The target is an HPr domain-containing protein, whose residues carry no prefix here: MTRPARPRARGVVRQTLVIQNVSGLHARAAAKLVQLCEKYKSSIKLIRGRSSANAKSIMGVMMLEAARGARLTVVARGADASPCVRAIARLIDGKFGEAK

The starting antibody Fv, with heavy (H:) and light (L:) chains each numbered sequentially, is: VH: EVQLVESGGGLVQPGGSLRLSCAASGFTISNYFMNWVRQAPGKGLEWVGEISSGRTEYTTHYAESVKGRFTISRDDSKNSLYLQMNSLKTEDTAVYYCARERVEFESPTSMHIVMDPWGQGTTVTVSS VL: DIVMTQTPLSLSVTPGQPASISCKSSQSVLLSDGNYSLNWVLQKPGQSPQRLIYEASNRYSGVPDRFSGSGSGTDFTLKISRVEAEDVGVYYCMQLWDLPTFGQGTKLEIK

The predicted pose of the binder on its target:
Amino acid sequence: MTRPARPRARGVVRQTLVIQNVSGLHARAAAKLVQLCEKYKSSIKLIRGRSSANAKSIMGVMMLEAARGARLTVVARGADASPCVRAIARLIDGKFGEAK
Amino acid sequence: EVQLVESGGGLVQPGGSLRLSCAASGFTISNYFMNWVRQAPGKGLEWVGEISSGRTEYTTHYAESVKGRFTISRDDSKNSLYLQMNSLKTEDTAVYYCARERVEFESPTSMHIVMDPWGQGTTVTVSS
Amino acid sequence: DIVMTQTPLSLSVTPGQPASISCKSSQSVLLSDGNYSLNWVLQKPGQSPQRLIYEASNRYSGVPDRFSGSGSGTDFTLKISRVEAEDVGVYYCMQLWDLPTFGQGTKLEIK
């Protein structure tokens, strides 16, 4: 049986996402991202260029200074890594619930 | 007034093909995962598949029952979602819904994943 | 795949009487914050599905307080304390922990 997606390692998921909201990953958006990530047991790293942050650390996330259009690579490790990354993608794509 | 409207349903013979469309208004689908869900006559809801946003490279996942026969695509410039159905079987007879998947916030500290809105459906009948 | 199993598949209820619908998941849908990624939706006759309950026990805005949800482990319950005519339709549990899956549905009718 052939699957379209292939795991890179057991329990590790990697995905690149693009910040969509006008204000970018500011305090409110960062708080929402951290809160969503806290719903999952996986460890989650956010990578922007040469910088990285623990996705469950609000200060770390804010220090990425990810503006609209910034590419964030999400790396999640754990049994719930796949649903975790899917949830993060939905949050970012939906502009953290912001109108613009 | 967010809305999804499906179209393109009809009668088709087994082995045939059909393409369904889903037009969105009141929101921009480019920001969301989109889903197809179907309901056979007198039966329950069955998830058909999903397509991610262009920022996640339009990755797709399908229910095993349709894998290899159905293809989900989207045209964000037309705010539209599509389902190409090939090698149709009588078991594919159903009302087909499109639905948006998103994060909803009930407070600054509370959120959940929801499938909302749903379209009104378009009927596909696969019969000799 | 996470299989959702509903019981009963059909209910016939006298108006004003309670109704109870069970849903079991084949594996955990528990999030690390203690909530469950388990939703209830209602499909009224001739309509598309509409949302009722999120995270096992929380009503969406506009859903009457006679609807309540609960659950623990892999067992979930939707209760209607006093069934009204407008409650007829098919109730589905749905998990959104991973790729969506639905229970078979429970058809609620008025006697």

All structures and binding effects here are predicted by computation, not measured.

## Design 1

H:Y32 has no steady target contact, while L:S32 hydrogen-bonds to the backbone of E38, K39 and Y40 and rests against Y40 and K41. What does H:Y32K/L:S32R do?

In silico it ties with the starting design, which remains the template, the best design so far. H:K32 makes no steady contact either. L:R32 gains a salt bridge to E38 but sits near the positive K56, and H:R55 loses Q20, so gains and costs may cancel.

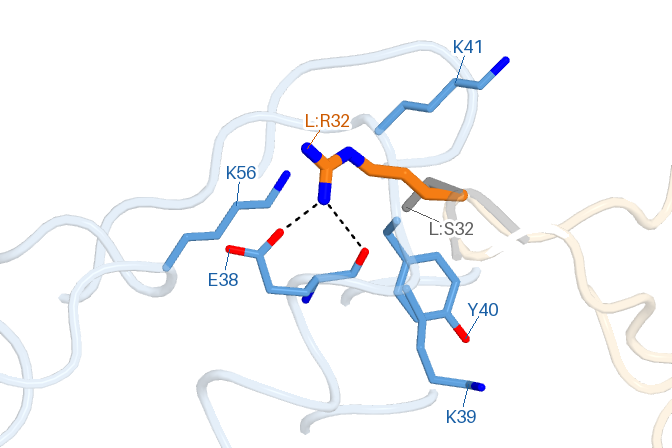
L:S32R beside E38, K39, Y40, K41 and K56, with the old side chain gray, the new one orange and target residues blue. Here and below, any dashes link polar atoms that lie close in one sampled model; the text goes by what most predictions agree on, which may be fewer bonds.

## Design 2

H:T109 only grazes Q35, and L:D33 forms a salt bridge with K39. How does H:T109Q/L:D33E fare?

It underperforms the template by a wide margin in silico. No reliable complex is predicted, so there are no new contacts to examine. Both side chains grow longer and might fit poorly, but neither substitution can be blamed alone.

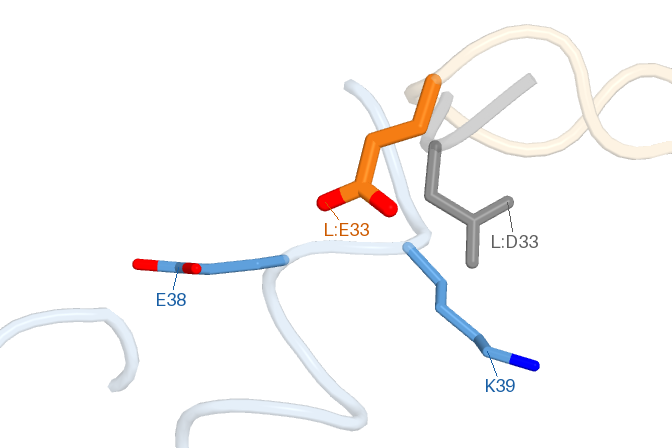
L:D33E with target residues E38 and K39.

## Design 3

H:T56, in CDR-H2, leans against L17. What follows when H:T56S removes its methyl group?

The design matches the template in silico and is not kept. Serine gives up L17 and hydrogen-bonds to D93, apparently an even trade of a small nonpolar contact for a polar one.

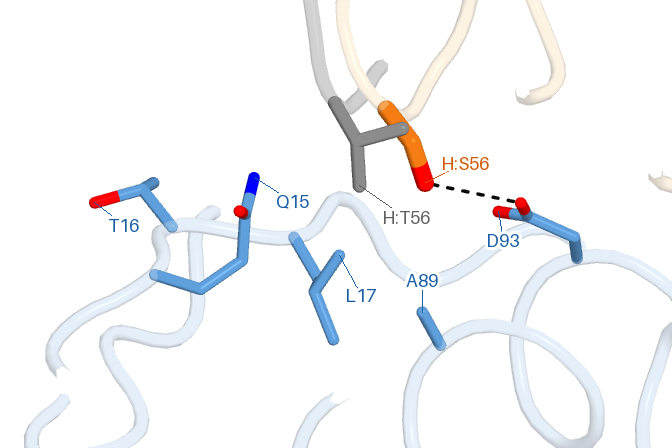
H:T56S among Q15, T16, L17, A89 and D93.

## Design 4

In the same loop, H:S53 sits against D93 and hydrogen-bonds to it. What is the effect of H:S53K?

This substitution severely underperforms in silico, leaving no dependable model of the complex. Although lysine complements the charge of aspartate, serine already reaches D93, and a much longer side chain probably lacks room.

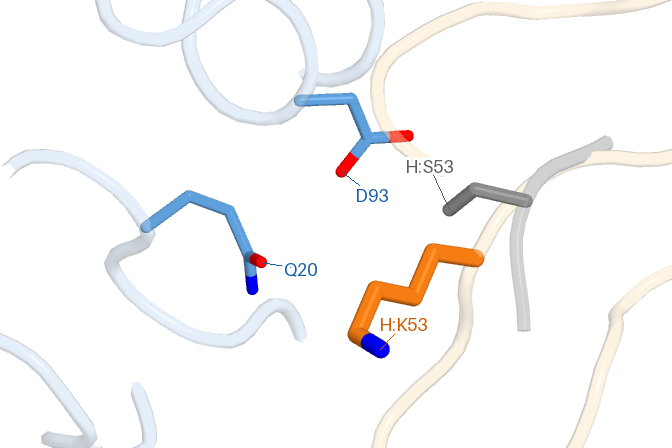
H:S53K near Q20 and D93.

## Design 5

R86 forms a salt bridge with H:E50 and lies against L:L99. How does H:E50D/L:L99E compare with the template?

The two are about level in silico, and the template stays. H:D50 keeps the bridge, whereas L:E99 hardly reaches R86, so the added charge seems to bring little. Elsewhere, contacts with D93 and V18 appear while others with Q20, L17 and Y40 disappear.

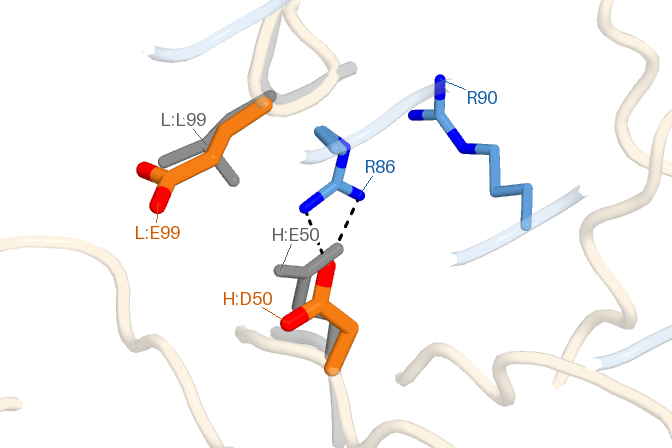
L:L99E and H:E50D around R86 and R90.

## Design 6

L:S32 hydrogen-bonds to the target backbone from E38 to Y40, and L:L99 touches R86. What happens when L:S32W/L:L99Y makes both aromatic?

In silico, the pair underperforms the template. L:Y99 still touches R86. L:W32 keeps the main-chain bond to K39 and contact with Y40 and K41, but lacks the bonds made by the serine hydroxyl. That loss or the extra bulk at either site could be responsible.

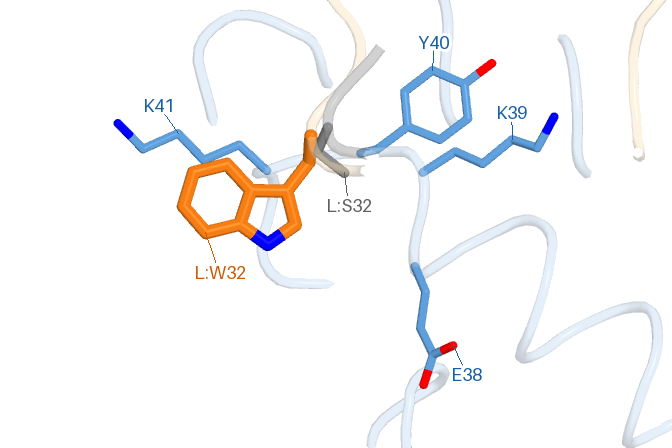
L:S32W alongside E38, K39, Y40 and K41.

## Design 7

H:Y32 lacks a stable target partner, and H:S53 hydrogen-bonds to D93. What comes of H:Y32L/H:S53K?

It greatly underperforms in silico, and the antibody cannot be placed with confidence. H:S53K did the same alone, so the lysine is the likely cause, and leucine at H:32 does not rescue it.

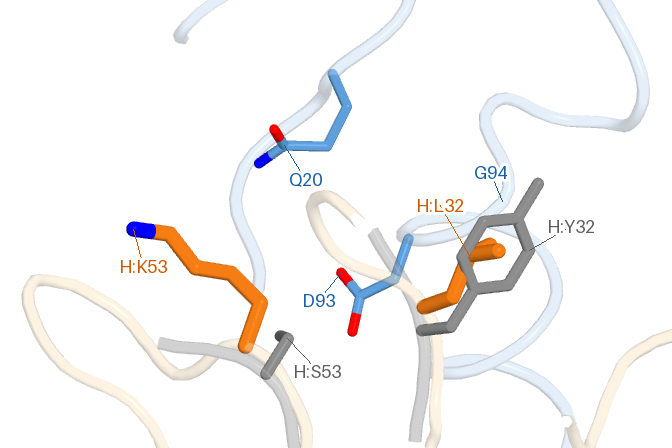
H:S53K and H:Y32L with Q20, D93 and G94.

## Design 8

H:N31, in CDR-H1, shares a main-chain hydrogen bond with G94. Where does H:N31D leave the design?

It stays on a par with the template in silico and is set aside. A salt bridge to K95 replaces the bond to G94, suggesting that a new charge pair may add little when it displaces another interaction.

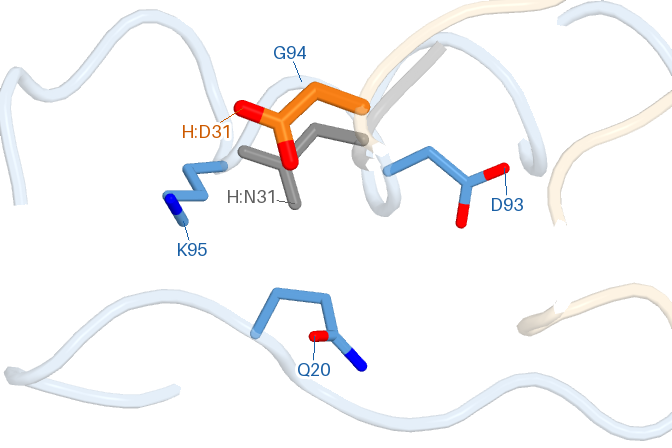
H:N31D near Q20, D93, G94 and K95.

## Design 9

H:Y32F removes the hydroxyl from a CDR-H1 residue with no steady target contact. What is the result?

Performance in silico is essentially unchanged, and the template stands. Phenylalanine also finds no lasting partner, which probably explains the indifference. The bond from L:S32 to the Y40 backbone disappears without evident cost.

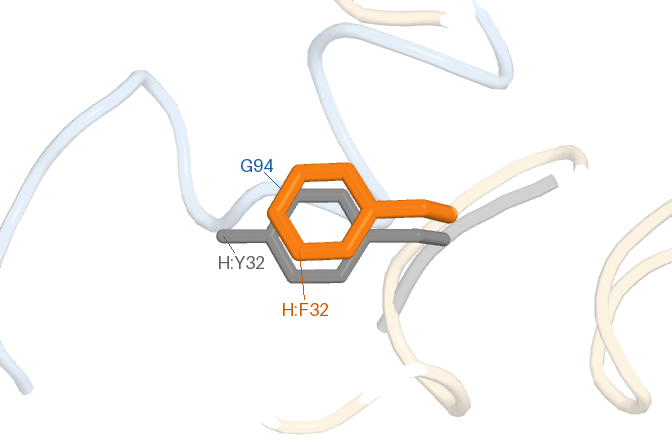
H:Y32F with target residue G94.

## Design 10

H:N31 bonds to the G94 backbone, while H:E101 in CDR-H3 forms salt bridges with R86 and R90. How does H:N31E/H:E101Y perform?

The design underperforms heavily in silico and yields no trustworthy pose. Replacing an acid beside these arginines with a bulky neutral ring is a plausible cause, although H:N31E may contribute.

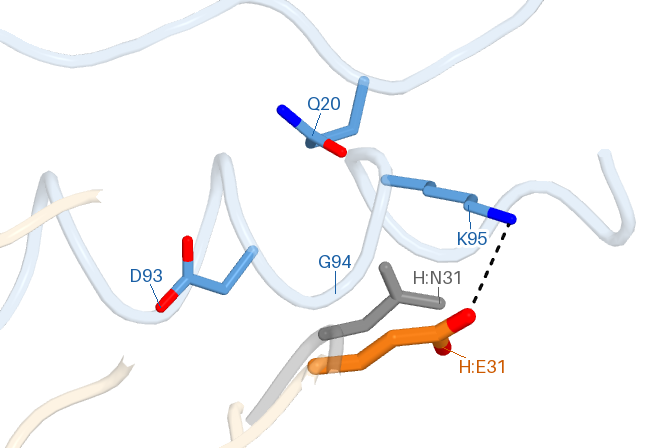
H:N31E beside Q20, D93, G94 and K95.

## Design 11

H:F105 nestles among K32, L91, F96 and G97, and L:L31 lies against K39 and Y40. What does H:F105Y/L:L31D bring?

It underperforms the template drastically in silico, with no convincing placement on the target. Both substitutions put polar groups where nonpolar side chains were packed. Stripping water from either group could be costly, but their effects are not separated.

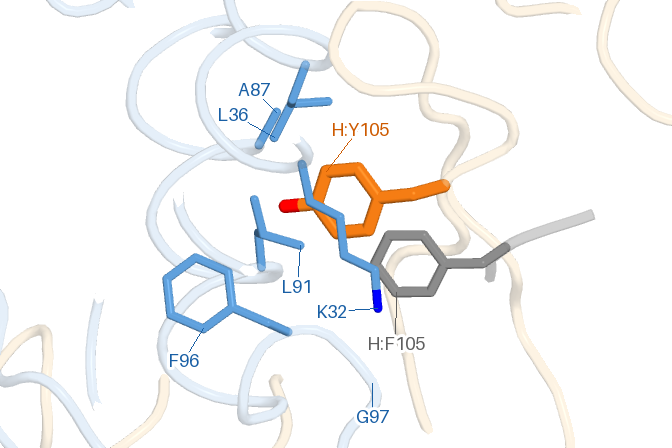
H:F105Y, laid onto the template's pose, among K32, L36, A87, L91, F96 and G97.

## Design 12

H:R55, in CDR-H2, touches Q20 and hydrogen-bonds to it. How does the prediction respond to H:R55Y?

The design strongly outperforms the template in silico and takes its place. Tyrosine lies against V18 and Q20, and its main chain hydrogen-bonds to that of V18. H:N31 gains a bond to the D93 backbone and H:T56 reaches A89, while L:S32 loses its bond to Y40. The ring may seat the loop more snugly against the target strand containing V18.

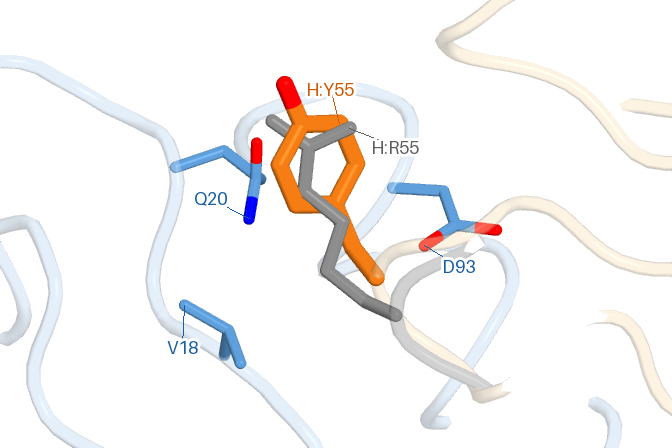
H:R55Y next to V18, Q20 and D93.

## Design 13

H:E50 pairs with the charge of R86, and H:P108 just brushes K32. What is the outcome of H:E50Q/H:P108N?

This pair underperforms the new template in silico. H:Q50 only skims R86 and R90, H:N108 has no steady contact, and H:T56 loses L17 and A89. The missing salt bridge is a reasonable explanation, since the charge-preserving H:E50D was tolerated, but removing proline may also loosen CDR-H3.

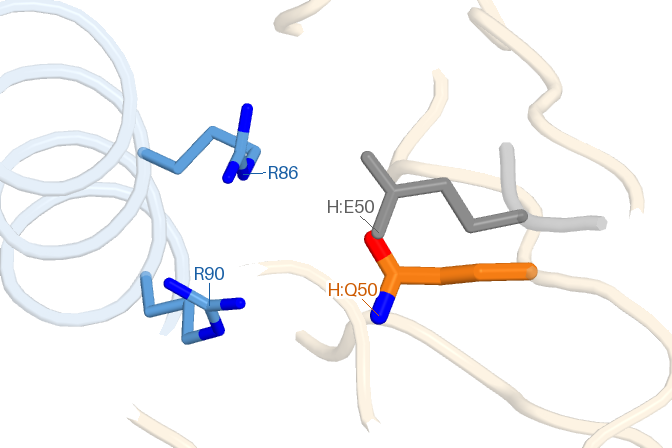
H:E50Q facing R86 and R90.

## Design 14

L:V29 has no steady target contact. In the current template, L:S32 touches K39 and Y40 and hydrogen-bonds to the backbone of K39 and K41. How does L:V29I/L:S32A fare?

It outperforms the template in silico, and both substitutions are carried forward. Alanine loses the bond to K41 but keeps the main-chain bond to K39 and fits against K39, Y40 and K41, so the hydroxyl appears dispensable. L:I29 makes no steady contact, though it might shape CDR-L1 from within. Either could account for the gain.

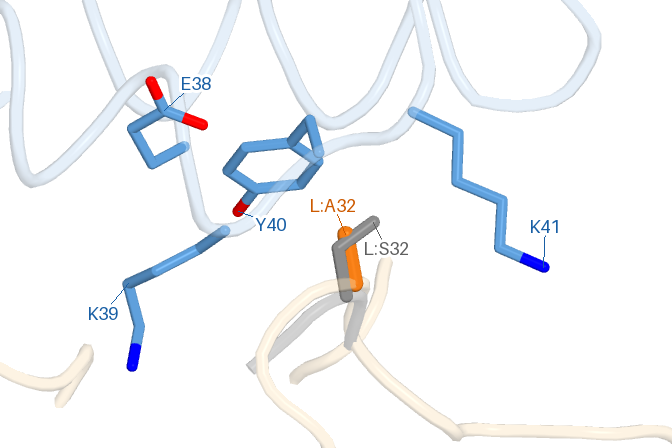
L:S32A alongside E38, K39, Y40 and K41.

## Design 15

H:Y55 now touches and hydrogen-bonds to Q20, while H:E101 lies against R90 in a salt bridge. What happens with H:Y55R/H:E101D, which restores the arginine and shortens the acid?

In silico the combination outperforms the template and replaces it. Both positions keep their interactions. H:S53 gains packing against D93 and L:D33 against K39, while H:N31 loses its bond to D93 and L:L31 loses Y40. These shifts do not clearly explain the result. Tyrosine's earlier advantage makes H:E101D a tempting explanation, but it is not tested alone and the light chain has since changed.

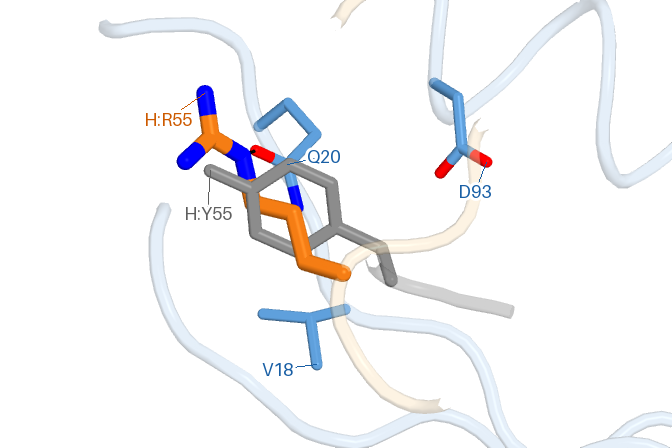
H:Y55R next to V18, Q20 and D93.

## Design 16

L:W97, in CDR-L3, rests on D80 and P83. What does L:W97N do?

The substitution underperforms in silico and is dropped. Asparagine scarcely reaches P83. The broad indole ring probably supplies packing that a small amide cannot, and new heavy-chain contacts with Q15, R86 and D93 do not make up the difference.

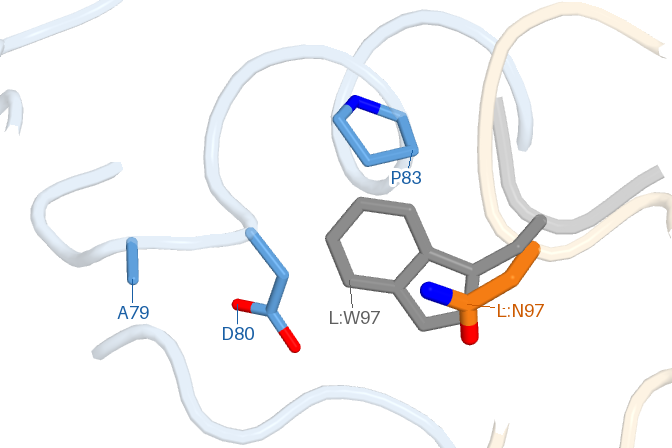
L:W97N near A79, D80 and P83.

## Design 17

H:V103, in CDR-H3, lies against R90. What is the effect of adding a carbon with H:V103I?

The design draws level in silico, so the template is retained. Isoleucine touches L36 and L91 as well as R90. There appears to be room for it, but the wider contact brings no clear predicted benefit.

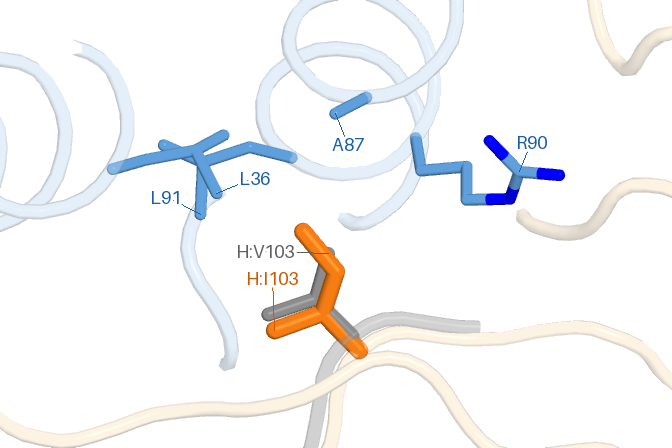
H:V103I among L36, A87, R90 and L91.

## What the predictions favor

The best overall is design 15, which far outperforms the start in silico. With H:55 back to arginine, its net substitutions are H:E101D/L:V29I/L:S32A, and its sequence is: VH: EVQLVESGGGLVQPGGSLRLSCAASGFTISNYFMNWVRQAPGKGLEWVGEISSGRTEYTTHYAESVKGRFTISRDDSKNSLYLQMNSLKTEDTAVYYCARDRVEFESPTSMHIVMDPWGQGTTVTVSS VL: DIVMTQTPLSLSVTPGQPASISCKSSQSILLADGNYSLNWVLQKPGQSPQRLIYEASNRYSGVPDRFSGSGSGTDFTLKISRVEAEDVGVYYCMQLWDLPTFGQGTKLEIK

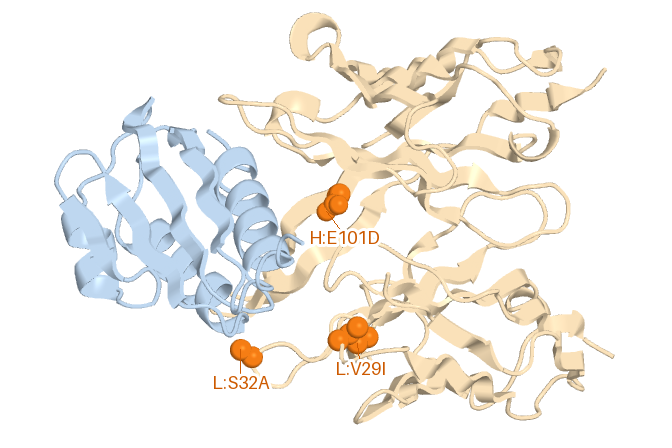
The whole final complex, with the target pale blue, the binder pale orange and side chains that differ from the start as orange spheres.

The predictions favor acidic side chains facing the target's basic helical residues. H:E50, H:D101 and L:D98 surround R86 and R90, while L:D33 and L:E55 pair with K39.

They also favor nonpolar packing around these charges. H:F105 sits among K32, L91, F96 and G97, H:M111 meets K32 and L36, and L:L31 lies against K39. H:F33, H:V103 and H:I113 flank R90, with valine and isoleucine about equal at H:103. The large ring of L:W97, over D80 and P83, has the most direct support from a single substitution.

Small residues appear to suit the close approaches: serine at H:53 against D93, and alanine at L:32, introduced with L:I29, against K39 to K41, although flexible arginine is tolerated at L:32. At H:55, both tyrosine and arginine reach Q20. Tyrosine is strongly favored in the starting background but is untested alongside H:D101.

The predictions argue against lysine at H:53 and asparagine at L:97. Less certainly, because the evidence comes from paired substitutions, they disfavor removing the charge at H:50 or H:101, lengthening L:D33, adding polarity at H:105 and L:31, and placing aromatic rings at L:32 and L:99. An extra contact or a complementary charge does not by itself ensure better predicted binding.